Interviewer: The target is a mycobacterial protein containing the fourth winged-helix domain of elongation factor SelB: MPQRLERHARRDVVLARPLPARVDKAVRAIEEWLAAEPFRAPEAAELADLKLGPRELAAAVRAGRLARIADGVVLGPDAFDRAADVLAKLPQPFTVSEARRALGTTRRVAVPLLERLDDRRVTRRAGDGTRTMV

The starting binder is a nanobody: QVQLVESGGGLVQAGGSLRLSCAASGSISSIDAMGWYRQAPGKQRELVAAIDSGGSIEYADSVKGRFTLSRDNAKNTVYLQMNSLKPEDTAVYYCNVDGPGDYWGQGTQVTVSS

Predicted structure:
Amino acid sequence: MPQRLERHARRDVVLARPLPARVDKAVRAIEEWLAAEPFRAPEAAELADLKLGPRELAAAVRAGRLARIADGVVLGPDAFDRAADVLAKLPQPFTVSEARRALGTTRRVAVPLLERLDDRRVTRRAGDGTRTMV
Amino acid sequence: QVQLVESGGGLVQAGGSLRLSCAASGSISSIDAMGWYRQAPGKQRELVAAIDSGGSIEYADSVKGRFTLSRDNAKNTVYLQMNSLKPEDTAVYYCNVDGPGDYWGQGTQVTVSS
């Protein structure tokens, strides 16, 4: 009986824990922001205005709505794929400054994002700190 | 290769001031940015302040108005003036140079007692 496919599809949808209505509304505002500017992570003041503390952000990450890049730095769940697409178009190897400019973002975001891409083996860091796409 | 020499850390009471300096030497002809990051025990390293070649400065929100980054281009040195220090500023502060590569200093301890 191939019930596994039906149950996994339905269970996956159900297991994507719905956020409380207030948190869901706040996360949708961030999703709209990131749709326009995928690498401009909200600042601390912006998260505070939305009443998104550490617990609420953790819930959004667990729900797959946001990805945590570093403490206080969140992007969309597709951020790593989007970053890989942008960085692949740069001359190789590239520096942090070149990546920051190509992504249209700040060092607060770019540095930890590149470190996460290294951990995911999307980029490889040389001894001089320059990076190449894998 | 780029070598970074950090100085100026130490122990200070809350409300006090410290000034960090970082001098870059070696293969430094194409520096794009210099600055400071910090890491407290059990935490990820975070940006404190960085200045790019055009003179634009990025500060972490937690230090704006209290810390000032400045650069002496002739000496390839950046200074971080840290005023109104708080216990939460306690961390190892790392100098960073980006341009020909991405280089980090050994770190200097800043401890702010209450």

Where do they meet?

Designer: None of these binders has been made or tested, so structures and outcomes alike are predictions. Numbering is sequential along each chain, not by an antibody scheme. The target offers helical residues, including Val96, Ser97, Arg100, Arg107 and Val111, and a loop running into a strand at Asp128 and Gly129. The nanobody meets them with its three CDR loops and some framework.

Interviewer: What does tyrosine in place of Asp102, in CDR3, do?

Designer: Predicted affinity is much lower. Aspartate lies against target Val96 and Gly129, forms a salt bridge with Arg125 and shares a backbone hydrogen bond with Asp128. Tyrosine loses all this and only grazes Val111 and Arg125.

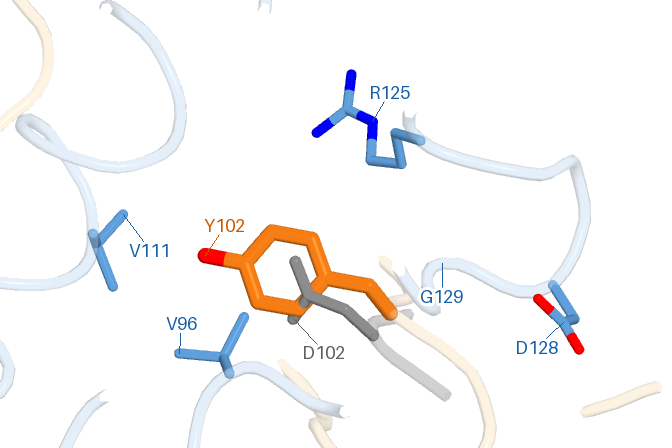
Tyrosine (orange) in place of Asp102 (gray), with target residues including Val96, Arg125 and Asp128 in blue. Here and below, any dashes link polar atoms that lie close in one sampled model; the text counts only contacts that most of the models share.

Interviewer: And phenylalanine in place of both Asp102 and Tyr103?

Designer: That is a better predicted binder, and becomes the running best. Phe102 gives up the salt bridge but keeps the contacts with target Val96, Gly129 and Asp128, while Phe103 rests against Asp128 as tyrosine did. A nonpolar ring plausibly suits Val96, though neither replacement can be credited alone.

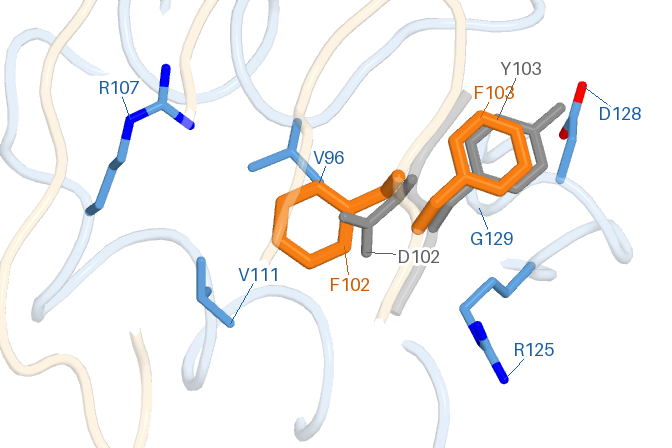
Phenylalanine in place of Asp102 and Tyr103, with target Val96, Asp128 and Gly129.

Interviewer: What about asparagine in place of Asp98, also in CDR3, with leucine in place of Phe102?

Designer: The pair gives a much poorer predicted binder, with no reliable placement on the target. In the running best, Asp98 hydrogen-bonds to target Ser97 and forms a salt bridge with Arg107. Losing either that charge or the ring at 102 could be responsible.

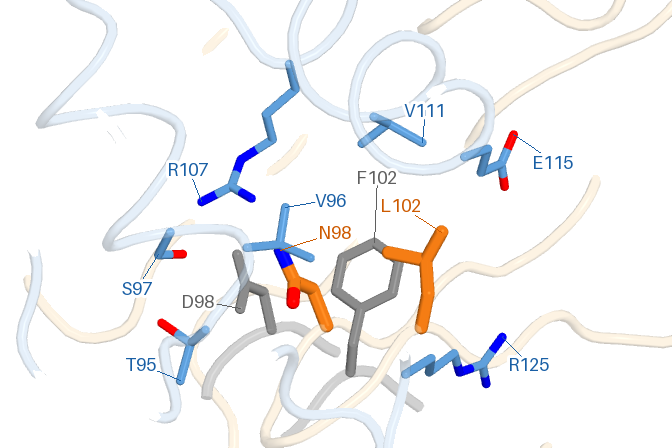
Asparagine in place of Asp98 and leucine in place of Phe102, with target Val96, Ser97 and Arg107.

Interviewer: And valine in place of Asp98, alone?

Designer: Predicted affinity is far lower, and the binding position becomes uncertain. Valine's side chain can neither hydrogen-bond to target Ser97 nor pair with Arg107, which probably explains the loss.

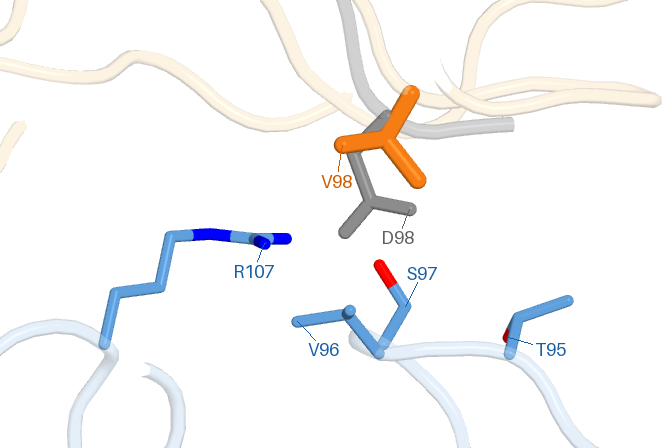
Valine in place of Asp98, overlaid on the earlier pose, with target Ser97 and Arg107.

Interviewer: How does leucine in place of Asp98 fare?

Designer: It too is a far poorer predicted binder, without a dependable pose. Leucine branches like aspartate, so the target's Ser97 and Arg107 seem to need polar chemistry as well as shape.

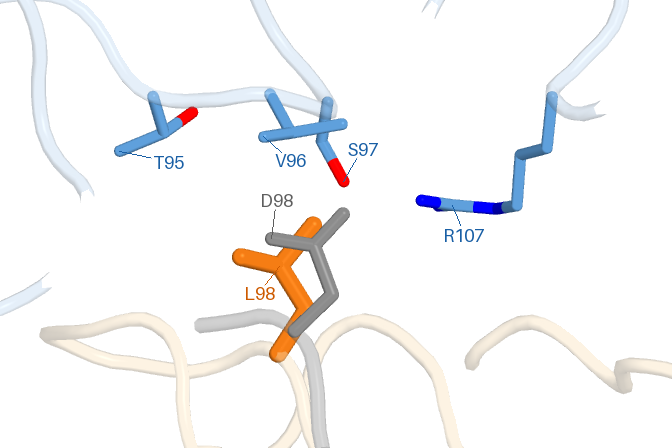
Leucine in place of Asp98, overlaid on the earlier pose, with target Ser97 and Arg107.

Interviewer: What happens with arginine in place of Ser30, in CDR1?

Designer: Predicted affinity is higher, and the replacement is carried forward. Serine has no consistent contact, while the longer arginine just brushes target Thr95. Binder Asp98 also stops packing against target Arg107, so the contacts don't readily explain the gain.

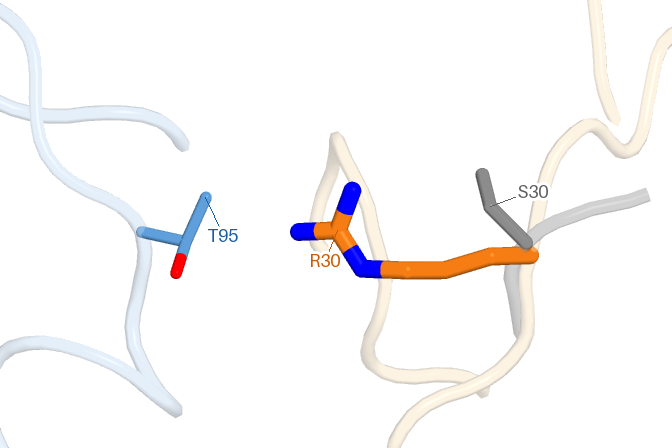
Arginine in place of Ser30, with target Thr95.

Interviewer: And tyrosine in place of Asp32, in the same loop?

Designer: This round yields a much poorer predicted binder. Aspartate sits against target Ser97, whereas the variant cannot be placed with confidence. The ring may be too bulky there.

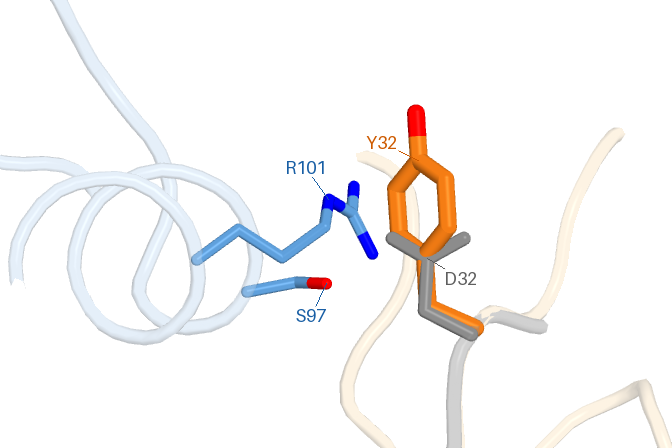
Tyrosine in place of Asp32, with target Ser97 and Arg101.

Interviewer: In CDR3, what about phenylalanine in place of Pro100 and leucine in place of Phe102?

Designer: Predicted affinity is much lower, and no clear pose emerges. Proline only skims target Thr95 and Thr130 but may shape the loop, while Phe102 now lies against Val111 as well as Val96 and Gly129. Either loss could matter.

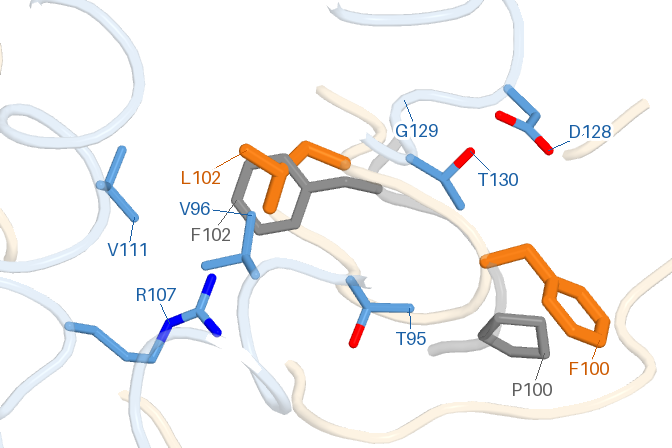
Phenylalanine in place of Pro100 and leucine in place of Phe102, with target Thr95, Val96 and Thr130.

Interviewer: And serine in place of Ala50, in CDR2, with leucine in place of Phe102?

Designer: The result is a far poorer predicted binder. Serine, like alanine, hardly reaches target Arg107. Leucine keeps target Val96 but loses Val111, Gly129 and the backbone bond to Asp128, and binder Phe103 comes away from Asp128. That points toward leucine without isolating it.

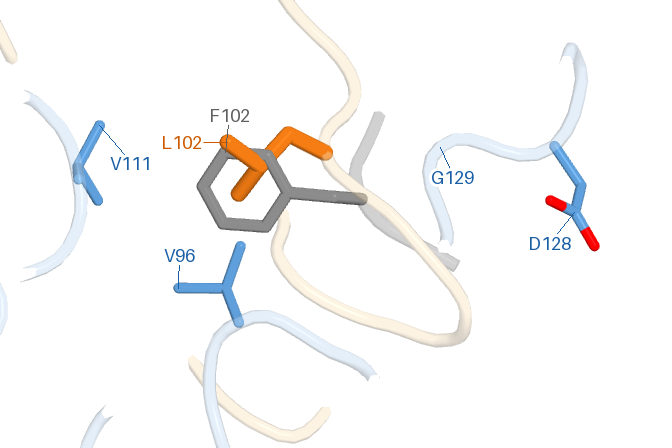
Leucine in place of Phe102, with target Val96, Val111, Asp128 and Gly129.

Interviewer: What does leucine in place of Phe103 do?

Designer: Predicted affinity is lower. Both side chains rest against target Asp128, so the contacts leave this unexplained. Perhaps a flat ring covers that loop better.

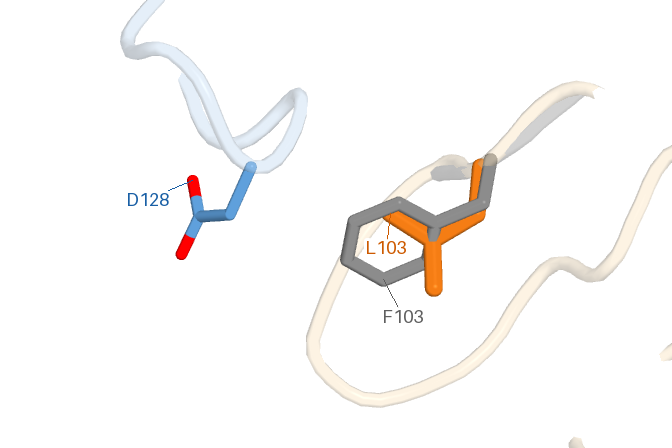
Leucine in place of Phe103, with target Asp128.

Interviewer: And tyrosine in place of Gly101?

Designer: It makes a much poorer predicted binder, whose placement is uncertain. Glycine lightly touches target Asp128, and CDR3 may need its small size or backbone freedom there.

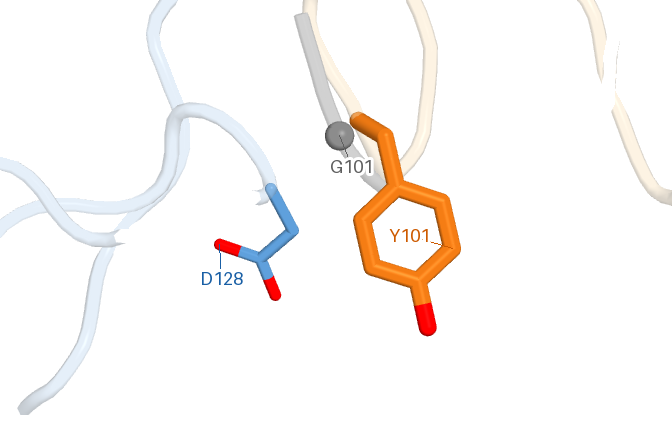
Tyrosine in place of Gly101, with target Asp128.

Interviewer: How about glutamate in place of Asp52, in CDR2?

Designer: Predicted affinity is higher, making this the running best. Aspartate has no stable contact, but glutamate forms salt bridges with target Arg100 and Arg107. One extra methylene apparently brings the same charge within reach. Elsewhere, binder Asp98 regains its packing against target Arg107, and Phe102 loses target Val111.

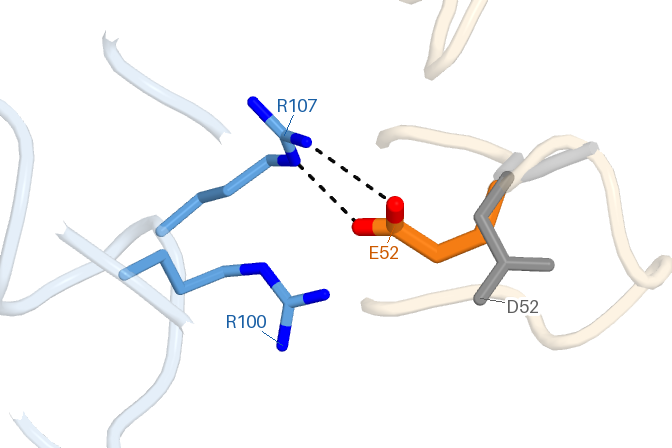
Glutamate in place of Asp52, with target Arg100 and Arg107.

Interviewer: And tryptophan in place of Ala50?

Designer: That is a far poorer predicted binder, with no trustworthy pose. Alanine just grazes target Arg107, and a large indole might crowd that arginine and its salt bridges.

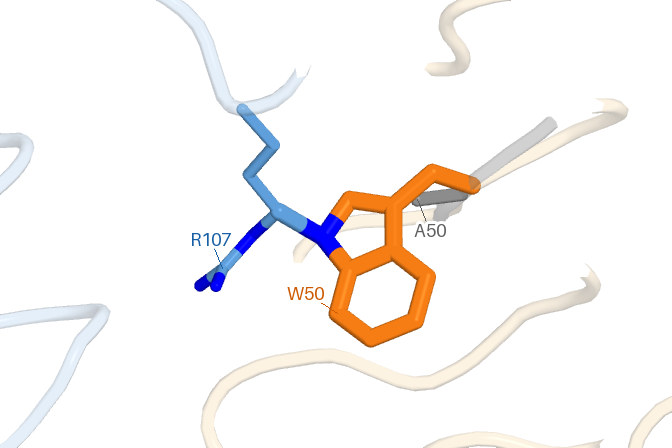
Tryptophan in place of Ala50, with target Arg107.

Interviewer: What comes of phenylalanine in place of Gly99 with tryptophan in place of Phe102?

Designer: Predicted affinity is much lower. Tryptophan keeps the old ring's contacts and adds target Val111, while Phe99 loses glycine's faint touch on target Thr95. Binder Asp98 trades packing against target Arg107 for a hydrogen bond to Ser97. These shifts don't clearly explain so large a drop, though added bulk may strain CDR3.

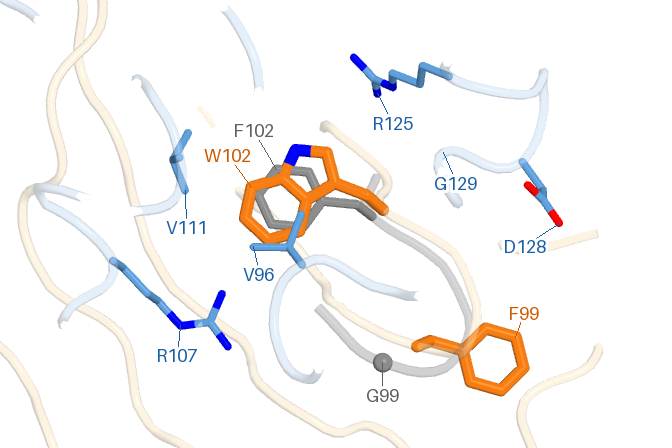
Phenylalanine in place of Gly99 and tryptophan in place of Phe102, with target Val96, Val111 and Asp128.

Interviewer: And glutamine in place of Glu52, with histidine in place of Gly99?

Designer: Together they give a much poorer predicted binder. Glutamine has glutamate's length without its charge, and the salt bridges to target Arg100 and Arg107 fade to glancing contacts. Histidine, like glycine, brushes target Thr95. The lost charge is a likely cause, but histidine may contribute.

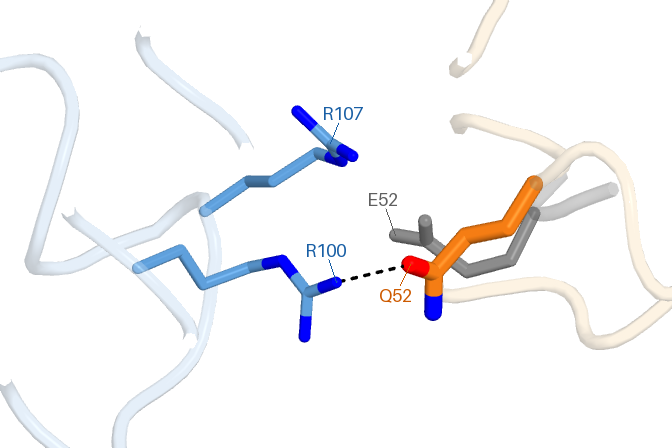
Glutamine in place of Glu52, with target Arg100 and Arg107.

Interviewer: What about glutamate in place of Ala33, in CDR1, with serine in place of Glu52?

Designer: Predicted affinity is far lower in this round. Where alanine only skims target Arg107, Glu33 bridges both Arg100 and Arg107, taking over the pairings Ser52 loses. However, binder Asp32 and Asp98 stop packing against target Ser97 and Arg107, respectively. Which position supplies the charge seems to matter.

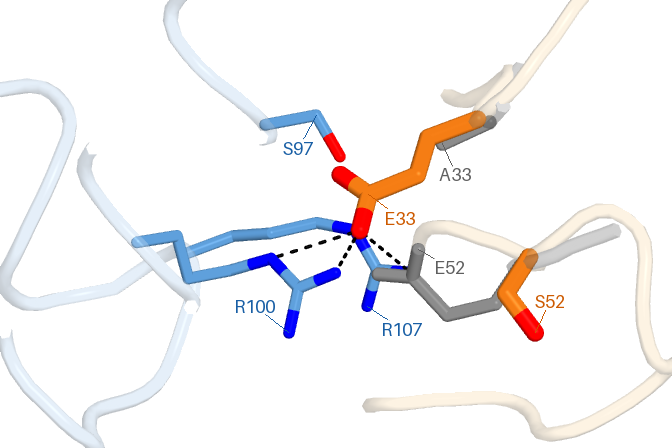
Glutamate in place of Ala33 and serine in place of Glu52, with target Ser97, Arg100 and Arg107.

Interviewer: And isoleucine in place of Phe102?

Designer: It is a much poorer predicted binder. Isoleucine retains target Val96 but loses Gly129 and the backbone bond to Asp128. Binder Asp98 and Phe103 also lose packing against target Ser97 and Asp128, respectively. Being hydrophobic appears insufficient here.

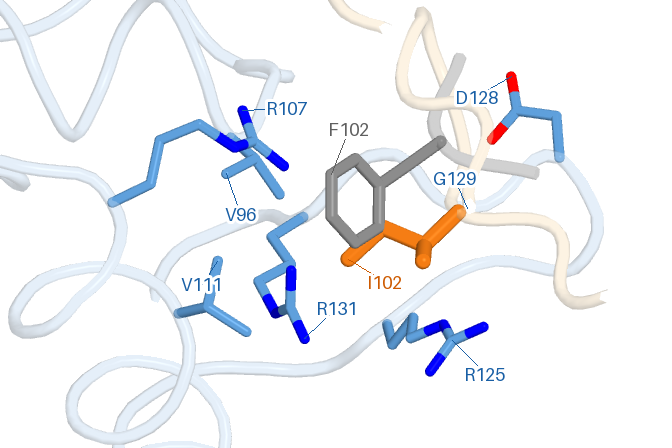
Isoleucine in place of Phe102, with target Val96, Asp128 and Gly129.

Interviewer: Which design is best overall?

Designer: The one carrying Arg30, Glu52, Phe102 and Phe103. Its predicted affinity is far higher than the starting design's, and its interface is modelled with confidence: QVQLVESGGGLVQAGGSLRLSCAASGSISRIDAMGWYRQAPGKQRELVAAIESGGSIEYADSVKGRFTLSRDNAKNTVYLQMNSLKPEDTAVYYCNVDGPGFFWGQGTQVTVSS

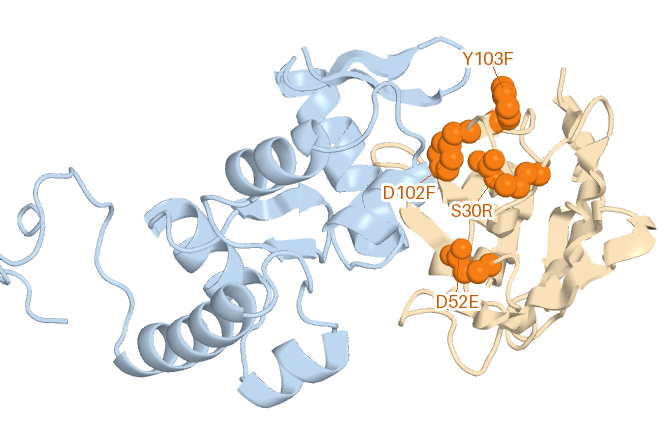
The final complex, with the target pale blue, the binder pale orange and the changed side chains as orange spheres.

Interviewer: So what does this target want from a binder?

Designer: The predictions favor well-placed acids facing its arginines: binder Glu52, long enough to reach target Arg100 and Arg107, and binder Asp98, engaging target Ser97 and Arg107. They favor phenylalanine at binder 102, against target Val96 and Gly129 with its backbone bonded to Asp128, and another at 103, against Asp128. Binder Arg30 helps for unclear reasons. Binder Tyr37, Leu47, Glu58 and Asp61 also make contacts, but no alternatives are explored there.

The predictions argue against nonpolar side chains at binder 98, aliphatic ones at 102 and 103, and bulky rings at 32, 50 and 101. Removing the charge at 52 or replacing Gly99 or Pro100 also looks unfavorable, though that evidence comes only from paired replacements.